Shaping a nanobody against a HIT domain-containing protein

The starting design is a 112-residue nanobody with no well-defined modelled position on its target, a HIT domain-containing protein. All structures and binding effects described here, however plausible, are computed rather than measured.

Target sequence: MRYSKPIAESNPFTLDPRLAHDTLRLGALDLCDVLLFDDSRYDWVILVPRVADCVELLDLDADQQILLATEIKYISERLKQRQPSAKLNIGALGNVVSQLHVHILLRHPDDPAWPGPVWGHSPAQRHSNDSAAQRLADFREFLF

Starting nanobody: EVQLVESGGGLVQAGGSLRLSCVASGIILRVSDIAWYRQPPGNERDWVATIGVLRIRYADSVKGRFTVSRDNAKNTLYLQMNSLEPEDTATYYCWDGFDKIWGQGTLVTVSS

A model of the two together, with the target as the first chain:
């Protein structure tokens, strides 16, 4: 499995600069980098498989697809445990950032975009530096 | 500044045991996928083991002999090496793939 041999890769994985700019780094799982989308209105996690040149889900091999599904389940369970009444939305949208990334976020009837999708609804409300630090510490505690 | 510092290397006789430490600063090991590598004299770095959130993985050559563990309170990663063989002689490194940071290494020499 390529994700278990990071140095031997001839074309190493690099996180897309737009994803890096728009997110806060939470940590890493076996396959994916774990990111928090920088919008204080939502509990919004993004998983990015550390696989070079990966654009579509089909670019992952069978073992990688199983591991991705396992990691989606892992994050989803922890988000739901924190807020059991929330609705999960899960999706991968590659029209702006083509690098494969999977959104996992909690939705509430009171959230700004409800009942529509969050994508394209309104500009993100970025965290302040102090708020970002508190959000990262909180999310790291319950996700890891 | 992210830094990884290995220690615990030394000379040990074949069949012996040794425990290596990797102390991290500037990162939280609990949320990181961190690996041990080794570089035998005159050779390339070889993957040894990785401790991840979901599972621990080992190279076939060390399975059953080496154990990786983590002490989150000390932000320290350990490599317990048992039943050491002369081919285990190498400089051992920690690797943080997330920040792309290597430690400086600690030398292990296994004598026959």
């Amino acid at each position: 499995m390529r994700y278990s041999k990071p140095i031997a890769e001839s074309n190493p994985f690099t996180l897309d600069p737009r994803l890096a700019h728009d997110t806060l780094r939470l940590g890493a799982l076996d396959l994916c980098d774990v990111l928090l989308f920088d919008d204080s209105r939502y509990d919004w996690v993004i998983l990015v498989p550390r696989v070079a040149d990966c654009v579509e889900l089909l670019d992952l091999d069978a073992d990688q697809q199983i591991l991705l599904a396992t990691e989606i389940k892992y994050i989803s369970e922890r988000l739901k445990q924190r807020q059991p009444s929330a609705k999960l939305n899960i999706g991968a949208l590659g029209n702006v950032v083509s690098q494969l990334h999977v959104h996992i976020l909690l939705r509430h009837p009171d959230d700004p975009a409800w009942p529509g999708p969050v994508w394209g609804h309104s500009p993100a409300q970025r965290h302040s530096n102090d708020s970002a630090a508190q959000r990262l510490a909180d999310f790291r505690e319950f996700l890891f | 500044e992210v830094q990884l510092v290995e220690s615990g290397g030394g000379l040990v006789q074949a069949g012996g045991s040794l425990r290596l430490s990797c102390v991290a600063s500037g990162i939280i090991l609990r949320v990181s996928d961190i690996a041990w590598y080794r570089q035998p004299p005159g050779n390339e770095r070889d993957w040894v083991a990785t401790i991840g959130v979901l599972r621990i993985r080992y190279a076939d050559s060390v399975k059953g002999r080496f154990t990786v563990s983590r002490d989150n309170a000390k932000n320290t990663l350990y490599l317990q090496m048992n039943s050491l063989e002369p081919e285990d002689t190498a400089t051992y490194y920690c690797w943080d793939g997330f920040d792309k940071i290597w430690g400086q290494g600690t030398l292990v020499t296994v004598s026959s």

Residues are numbered sequentially along each chain, not by an antibody scheme. All changes are in the nanobody. Each variant is built from and compared with the reference, meaning the best design so far.

1. L54→H, in CDR2, gives a poorer predicted binder. A hydrophobic side chain gives way to a more polar ring, but neither design settles reliably on the target, so no contact explains the difference. The starting design remains the reference.

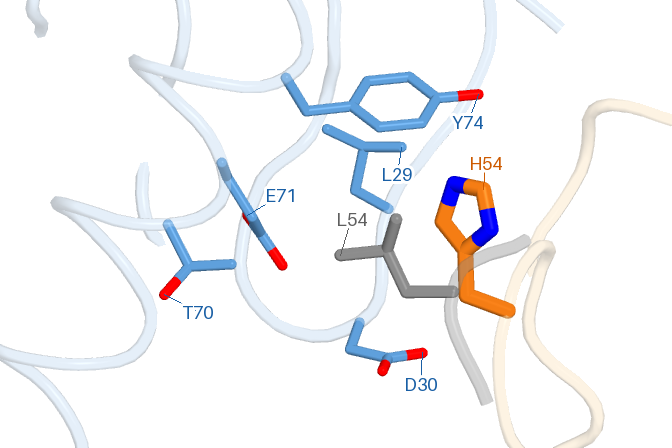
L54→H near target L29, D30, T70, E71 and Y74, with the old side chain gray, the new one orange and target residues blue. Each close-up shows one of several predicted models, with close polar atoms joined by dashes; a bond that most other predictions lack is treated as absent in the text.

2. With V31→L/R57→E, predicted affinity decreases. The first change lengthens a hydrophobic side chain in CDR1, and the second reverses a charge in CDR2. The nanobody's placement is still uncertain, and the two effects cannot be separated. Neither change is kept.

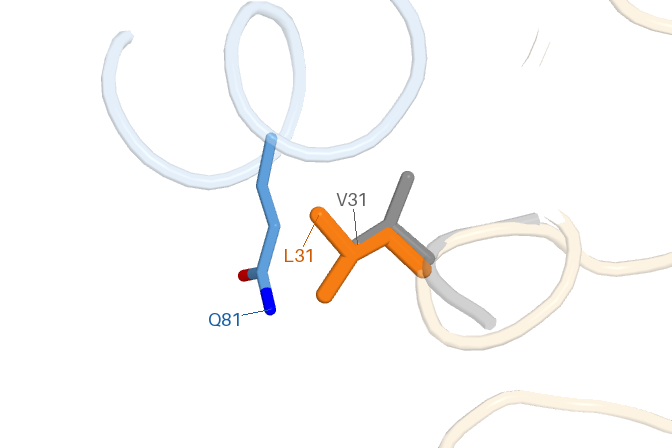
V31→L and target Q81, with the old binder laid onto the new pose.

3. L54→P/F98→Y is expected to be a weaker binder. Proline restricts the CDR2 backbone, while tyrosine adds a hydroxyl to a ring in CDR3. Either could matter, but there are no dependable contacts to judge by. The reference stands.

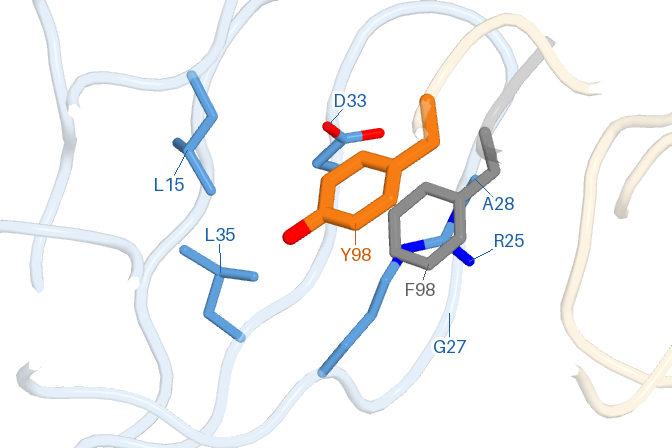
F98→Y among target L15, R25, G27, A28, D33 and L35.

4. F98→Q is predicted to boost binding. With a flexible amide replacing the CDR3 ring, the nanobody takes up a defined position, and Q98 rests against target A28. That contact alone hardly explains why the whole complex settles. This variant becomes the reference.

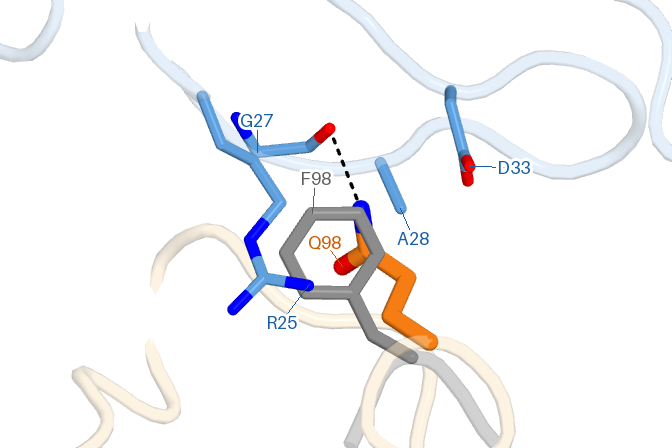
F98→Q beside target R25, G27, A28 and D33.

5. L54→R makes a far poorer predicted binder. In the reference, L54 lies against the ring of target Y74; with arginine, the nanobody no longer has a clear placement. Together with the histidine result, this suggests that the site prefers a nonpolar side chain to a polar or charged one. Leucine stays.

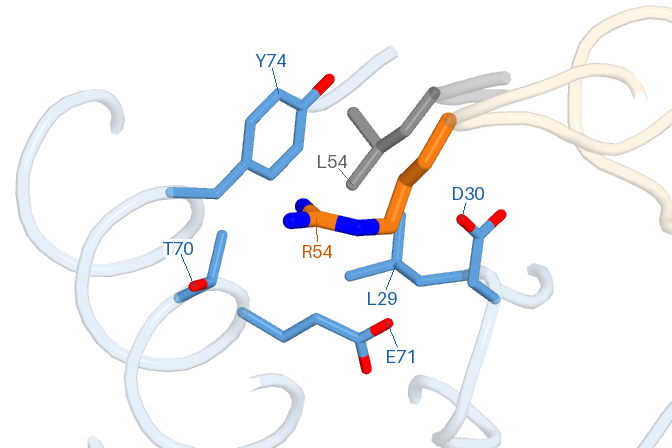
L54→R laid onto the earlier design's pose, with target L29, D30, T70, E71 and Y74.

6. For I28→Q/L54→V, predicted affinity decreases sharply. Beforehand, I28 in CDR1 leans on target R140 and L54 on target Y74; afterwards, the binding position is uncertain. Glutamine is more polar than isoleucine, and valine has less reach than leucine, so either change may erode nonpolar contact. Both are dropped.

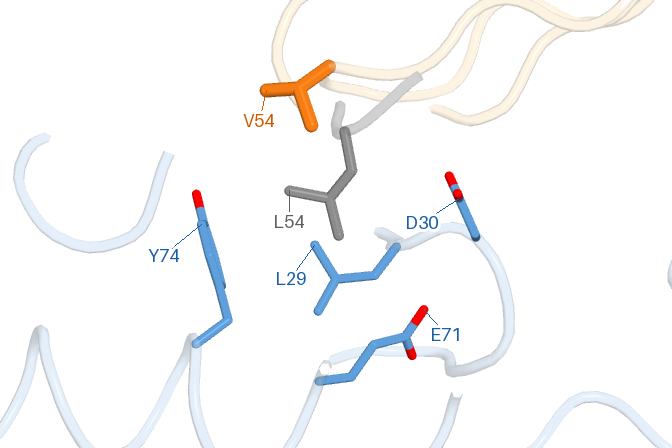
L54→V superimposed on the earlier design's pose, near target L29, D30, E71 and Y74.

7. D33→A/L54→I/K100→R is expected to be a stronger binder. The nanobody's D33, in CDR1, forms a salt bridge with target R50 but also sits near the negative charge of target D30. Alanine gives up both interactions, touches target L29 and makes a backbone-to-backbone hydrogen bond with target A28. I54 keeps the contact with target Y74 and adds target E71. In CDR3, position 100 trades a hydrogen bond to the backbone of target F13 for contact with target P12. Elsewhere, nanobody R30 loses its salt bridge to target E141, and W47 leaves target K5. Less repulsion and closer backbone pairing may outweigh those losses, though no single change can be credited. All three carry forward.

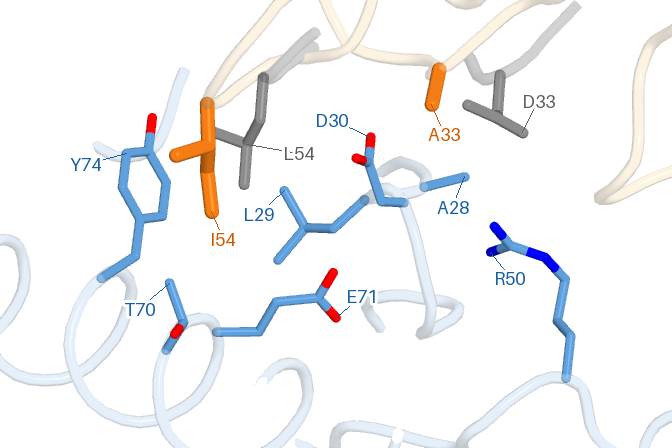
D33→A/L54→I with target A28, L29, D30, R50, T70, E71 and Y74.

8. G52→V/R55→T, both in CDR2, is predicted to diminish binding greatly. In the reference, G52 grazes target D30 and R55 forms a salt bridge with it, whereas the variant cannot be placed with confidence. Valine may crowd the site or strain a backbone shape that glycine allows, and neutral threonine cannot replace the charge pair. The reference is unchanged.

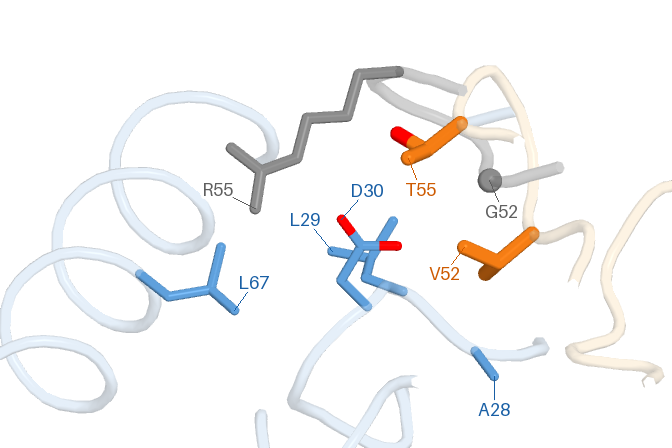
G52→V/R55→T near target A28, L29, D30 and L67.

9. Q98→F restores the starting residue and gives a better predicted binder. Glutamine hydrogen-bonds to target R25 and the backbone of target G27. Phenylalanine instead lies across target R25, G27 and A28, bonding to R25 through its own backbone. The nanobody shifts: R57 gains packing against target D30, R100 moves from target P12 to F13 and nears the like charge of R25, and D99 loses its salt bridge to target R25. Since the opposite change is favored in variant 4, the preference here appears to depend on the three changes made in between. F98 joins the reference.

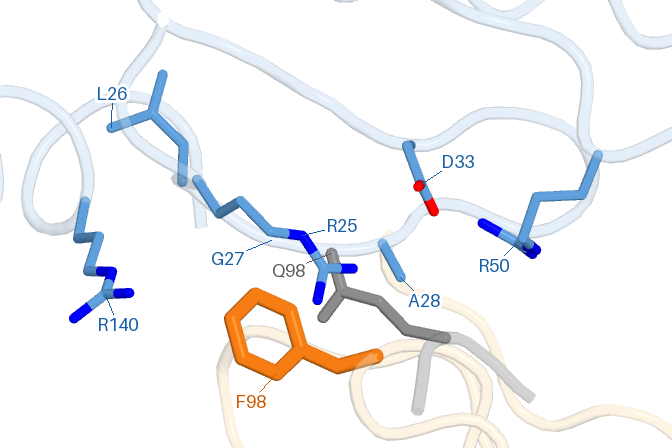
Q98→F among target R25, L26, G27, A28, D33, R50 and R140.

10. S32→Y/R57→Q/F98→I is expected to be a much weaker binder. In the reference, S32 just brushes target A28, R57 pairs with target D30 and lies along target L67, and F98 covers target R25, G27 and A28. The variant has no reliable placement. Added bulk at 32, lost charge at 57 and the missing ring at 98 are all possible causes, and none of the changes is retained.

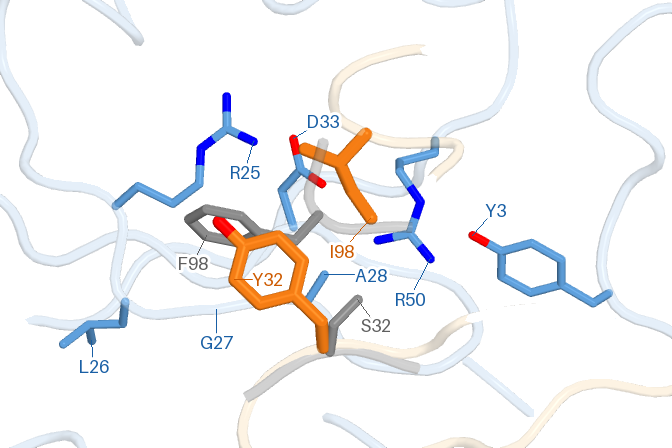
S32→Y/F98→I with target Y3, R25, L26, G27, A28, D33 and R50.

11. With T50→I/F98→W/R100→D, predicted affinity decreases steeply. Position 50 in CDR2 swaps a glancing contact with target D30 for one with target Y3. W98 covers target R25, L26 and G27 but lacks the backbone hydrogen bond of F98. D100 finds no lasting partner, whereas R100 touches target F13 and forms a salt bridge with target D33. As the nanobody shifts, A33 loses its backbone bond to target A28 and its contact with target L29, and I54 leaves target T70. New salt bridges, from R55 to target D30 and from D99 to target R25, apparently cannot compensate. The reference holds.

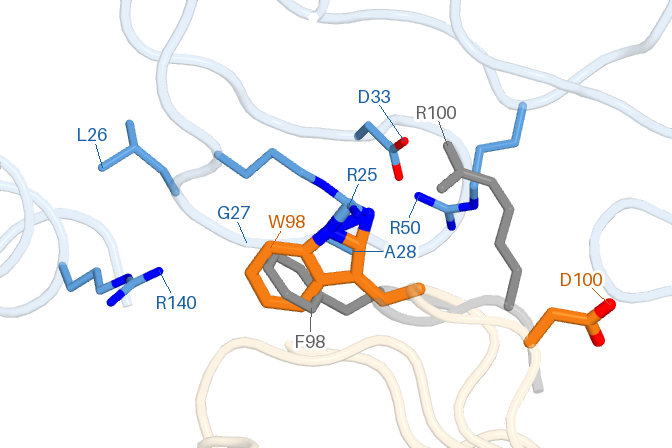
F98→W/R100→D near target R25, L26, G27, A28, D33, R50 and R140.

12. V31→I/S32→T is predicted to boost binding. Each CDR1 side chain gains one carbon and keeps its partners. I31 nestles against target G27, R140 and F144 with a backbone bond to target A28, which T32 only skims. The pose adjusts, bringing framework W102 onto target P6 and taking A33 off target L29. Isoleucine may fill its site better, but the contacts do not establish the cause. Both changes enter the reference.

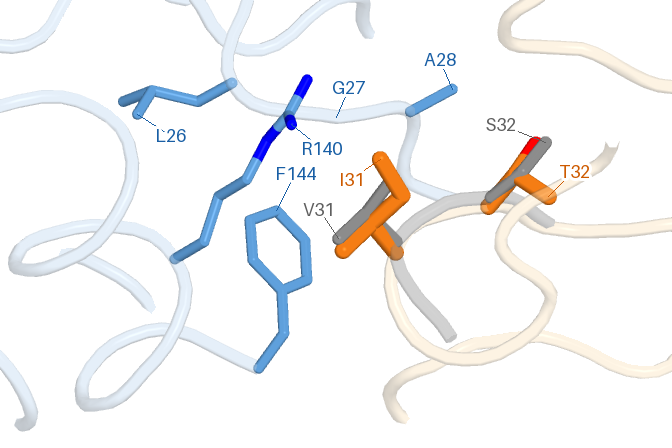
V31→I/S32→T beside target L26, G27, A28, R140 and F144.

13. G97→Y/I101→L, in CDR3, leaves predicted affinity about the same. Glycine lightly touches target R25, A28, D33 and R50, while tyrosine rests against target R50. Neither residue at 101 engages the target consistently. Nanobody R57 loses packing against target D30, which may offset any gain from the ring. The changes are not kept.

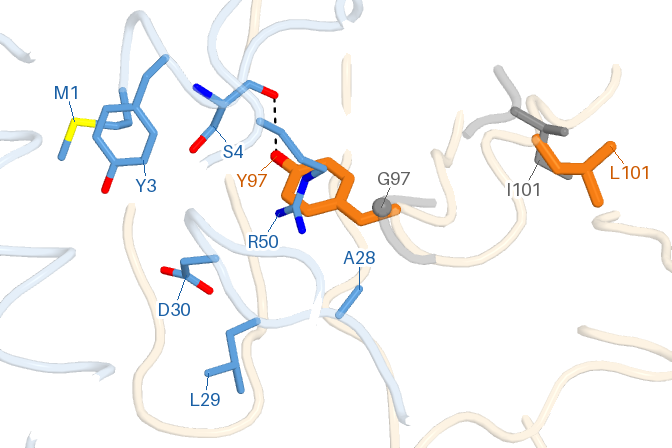
G97→Y/I101→L with target M1, Y3, S4, A28, L29, D30 and R50.

14. I31→Y yields a poorer predicted binder. Tyrosine preserves the backbone bond to target A28 and the contacts with target R140 and F144, but not the one with target G27. Nanobody R30 moves its hydrogen bond from the backbone of target R140 to that of F144, and W102 lifts off target P6. The large ring probably fits less well than a compact branched side chain, so I31 stays.

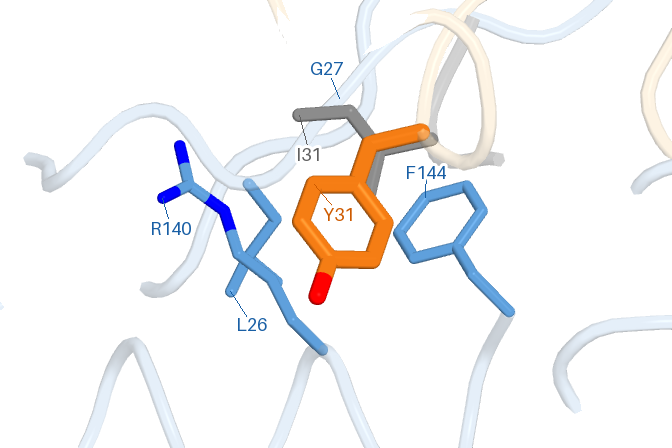
I31→Y among target L26, G27, R140 and F144.

15. With V53→I/R55→K, in CDR2, predicted affinity increases. Like valine, I53 sits against target L29, Y74 and F144, and like arginine, K55 only grazes target L67. The one new feature is that R100 approaches the like charge of target R50, which would not explain a gain. Fuller hydrophobic packing at 53 is plausible, although its effect is not isolated. Both changes are kept.

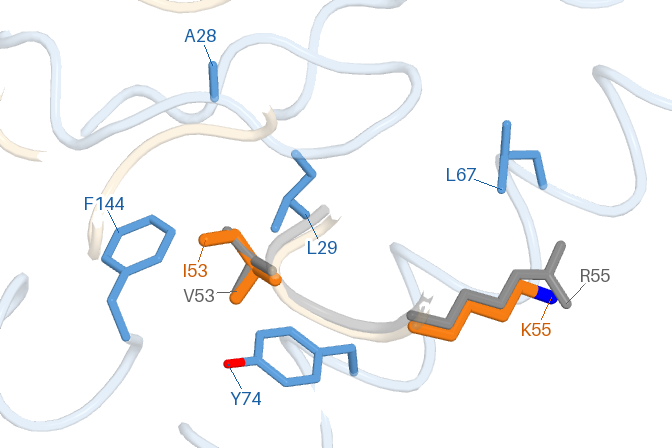
V53→I/R55→K near target A28, L29, L67, Y74 and F144.

Variant 15 is the best design overall, a far better predicted binder than the start, with a confidently modelled interface. It carries V31→I/S32→T/D33→A/V53→I/L54→I/R55→K/K100→R.

Final nanobody: EVQLVESGGGLVQAGGSLRLSCVASGIILRITAIAWYRQPPGNERDWVATIGIIKIRYADSVKGRFTVSRDNAKNTLYLQMNSLEPEDTATYYCWDGFDRIWGQGTLVTVSS

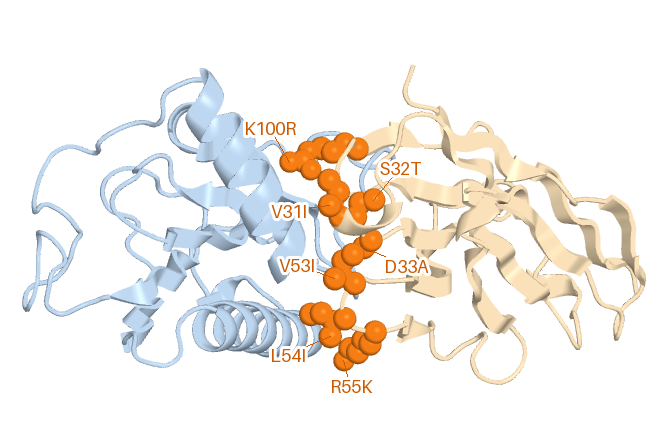
The final complex, with the target pale blue, the nanobody pale orange and side chains that differ from the start as orange spheres.

Against this target, the predictions favor branched hydrophobic side chains around a short stretch of backbone pairing. Nanobody I31 and A33 both hydrogen-bond to the backbone of target A28. I31 also fits against target G27, R140 and F144, while I53 and I54 cover the surface around target Y74. Once these loops are seated, phenylalanine is favored at 98, over target R25 and G27. Arginines at 57 and 100 pair with target D30 and D33 respectively, and framework Y37, W47, D60 and W102 meet the target's N-terminal segment.

The predictions argue most directly against histidine or arginine at 54 and tyrosine at 31. They also disfavor a large ring at 32, valine in place of G52, isoleucine or tryptophan at 98, and loss of positive charge at 57 or 100, though each of these appears only alongside other changes. On the whole, they favor modest increases in nonpolar size that preserve the backbone pairing and both salt bridges.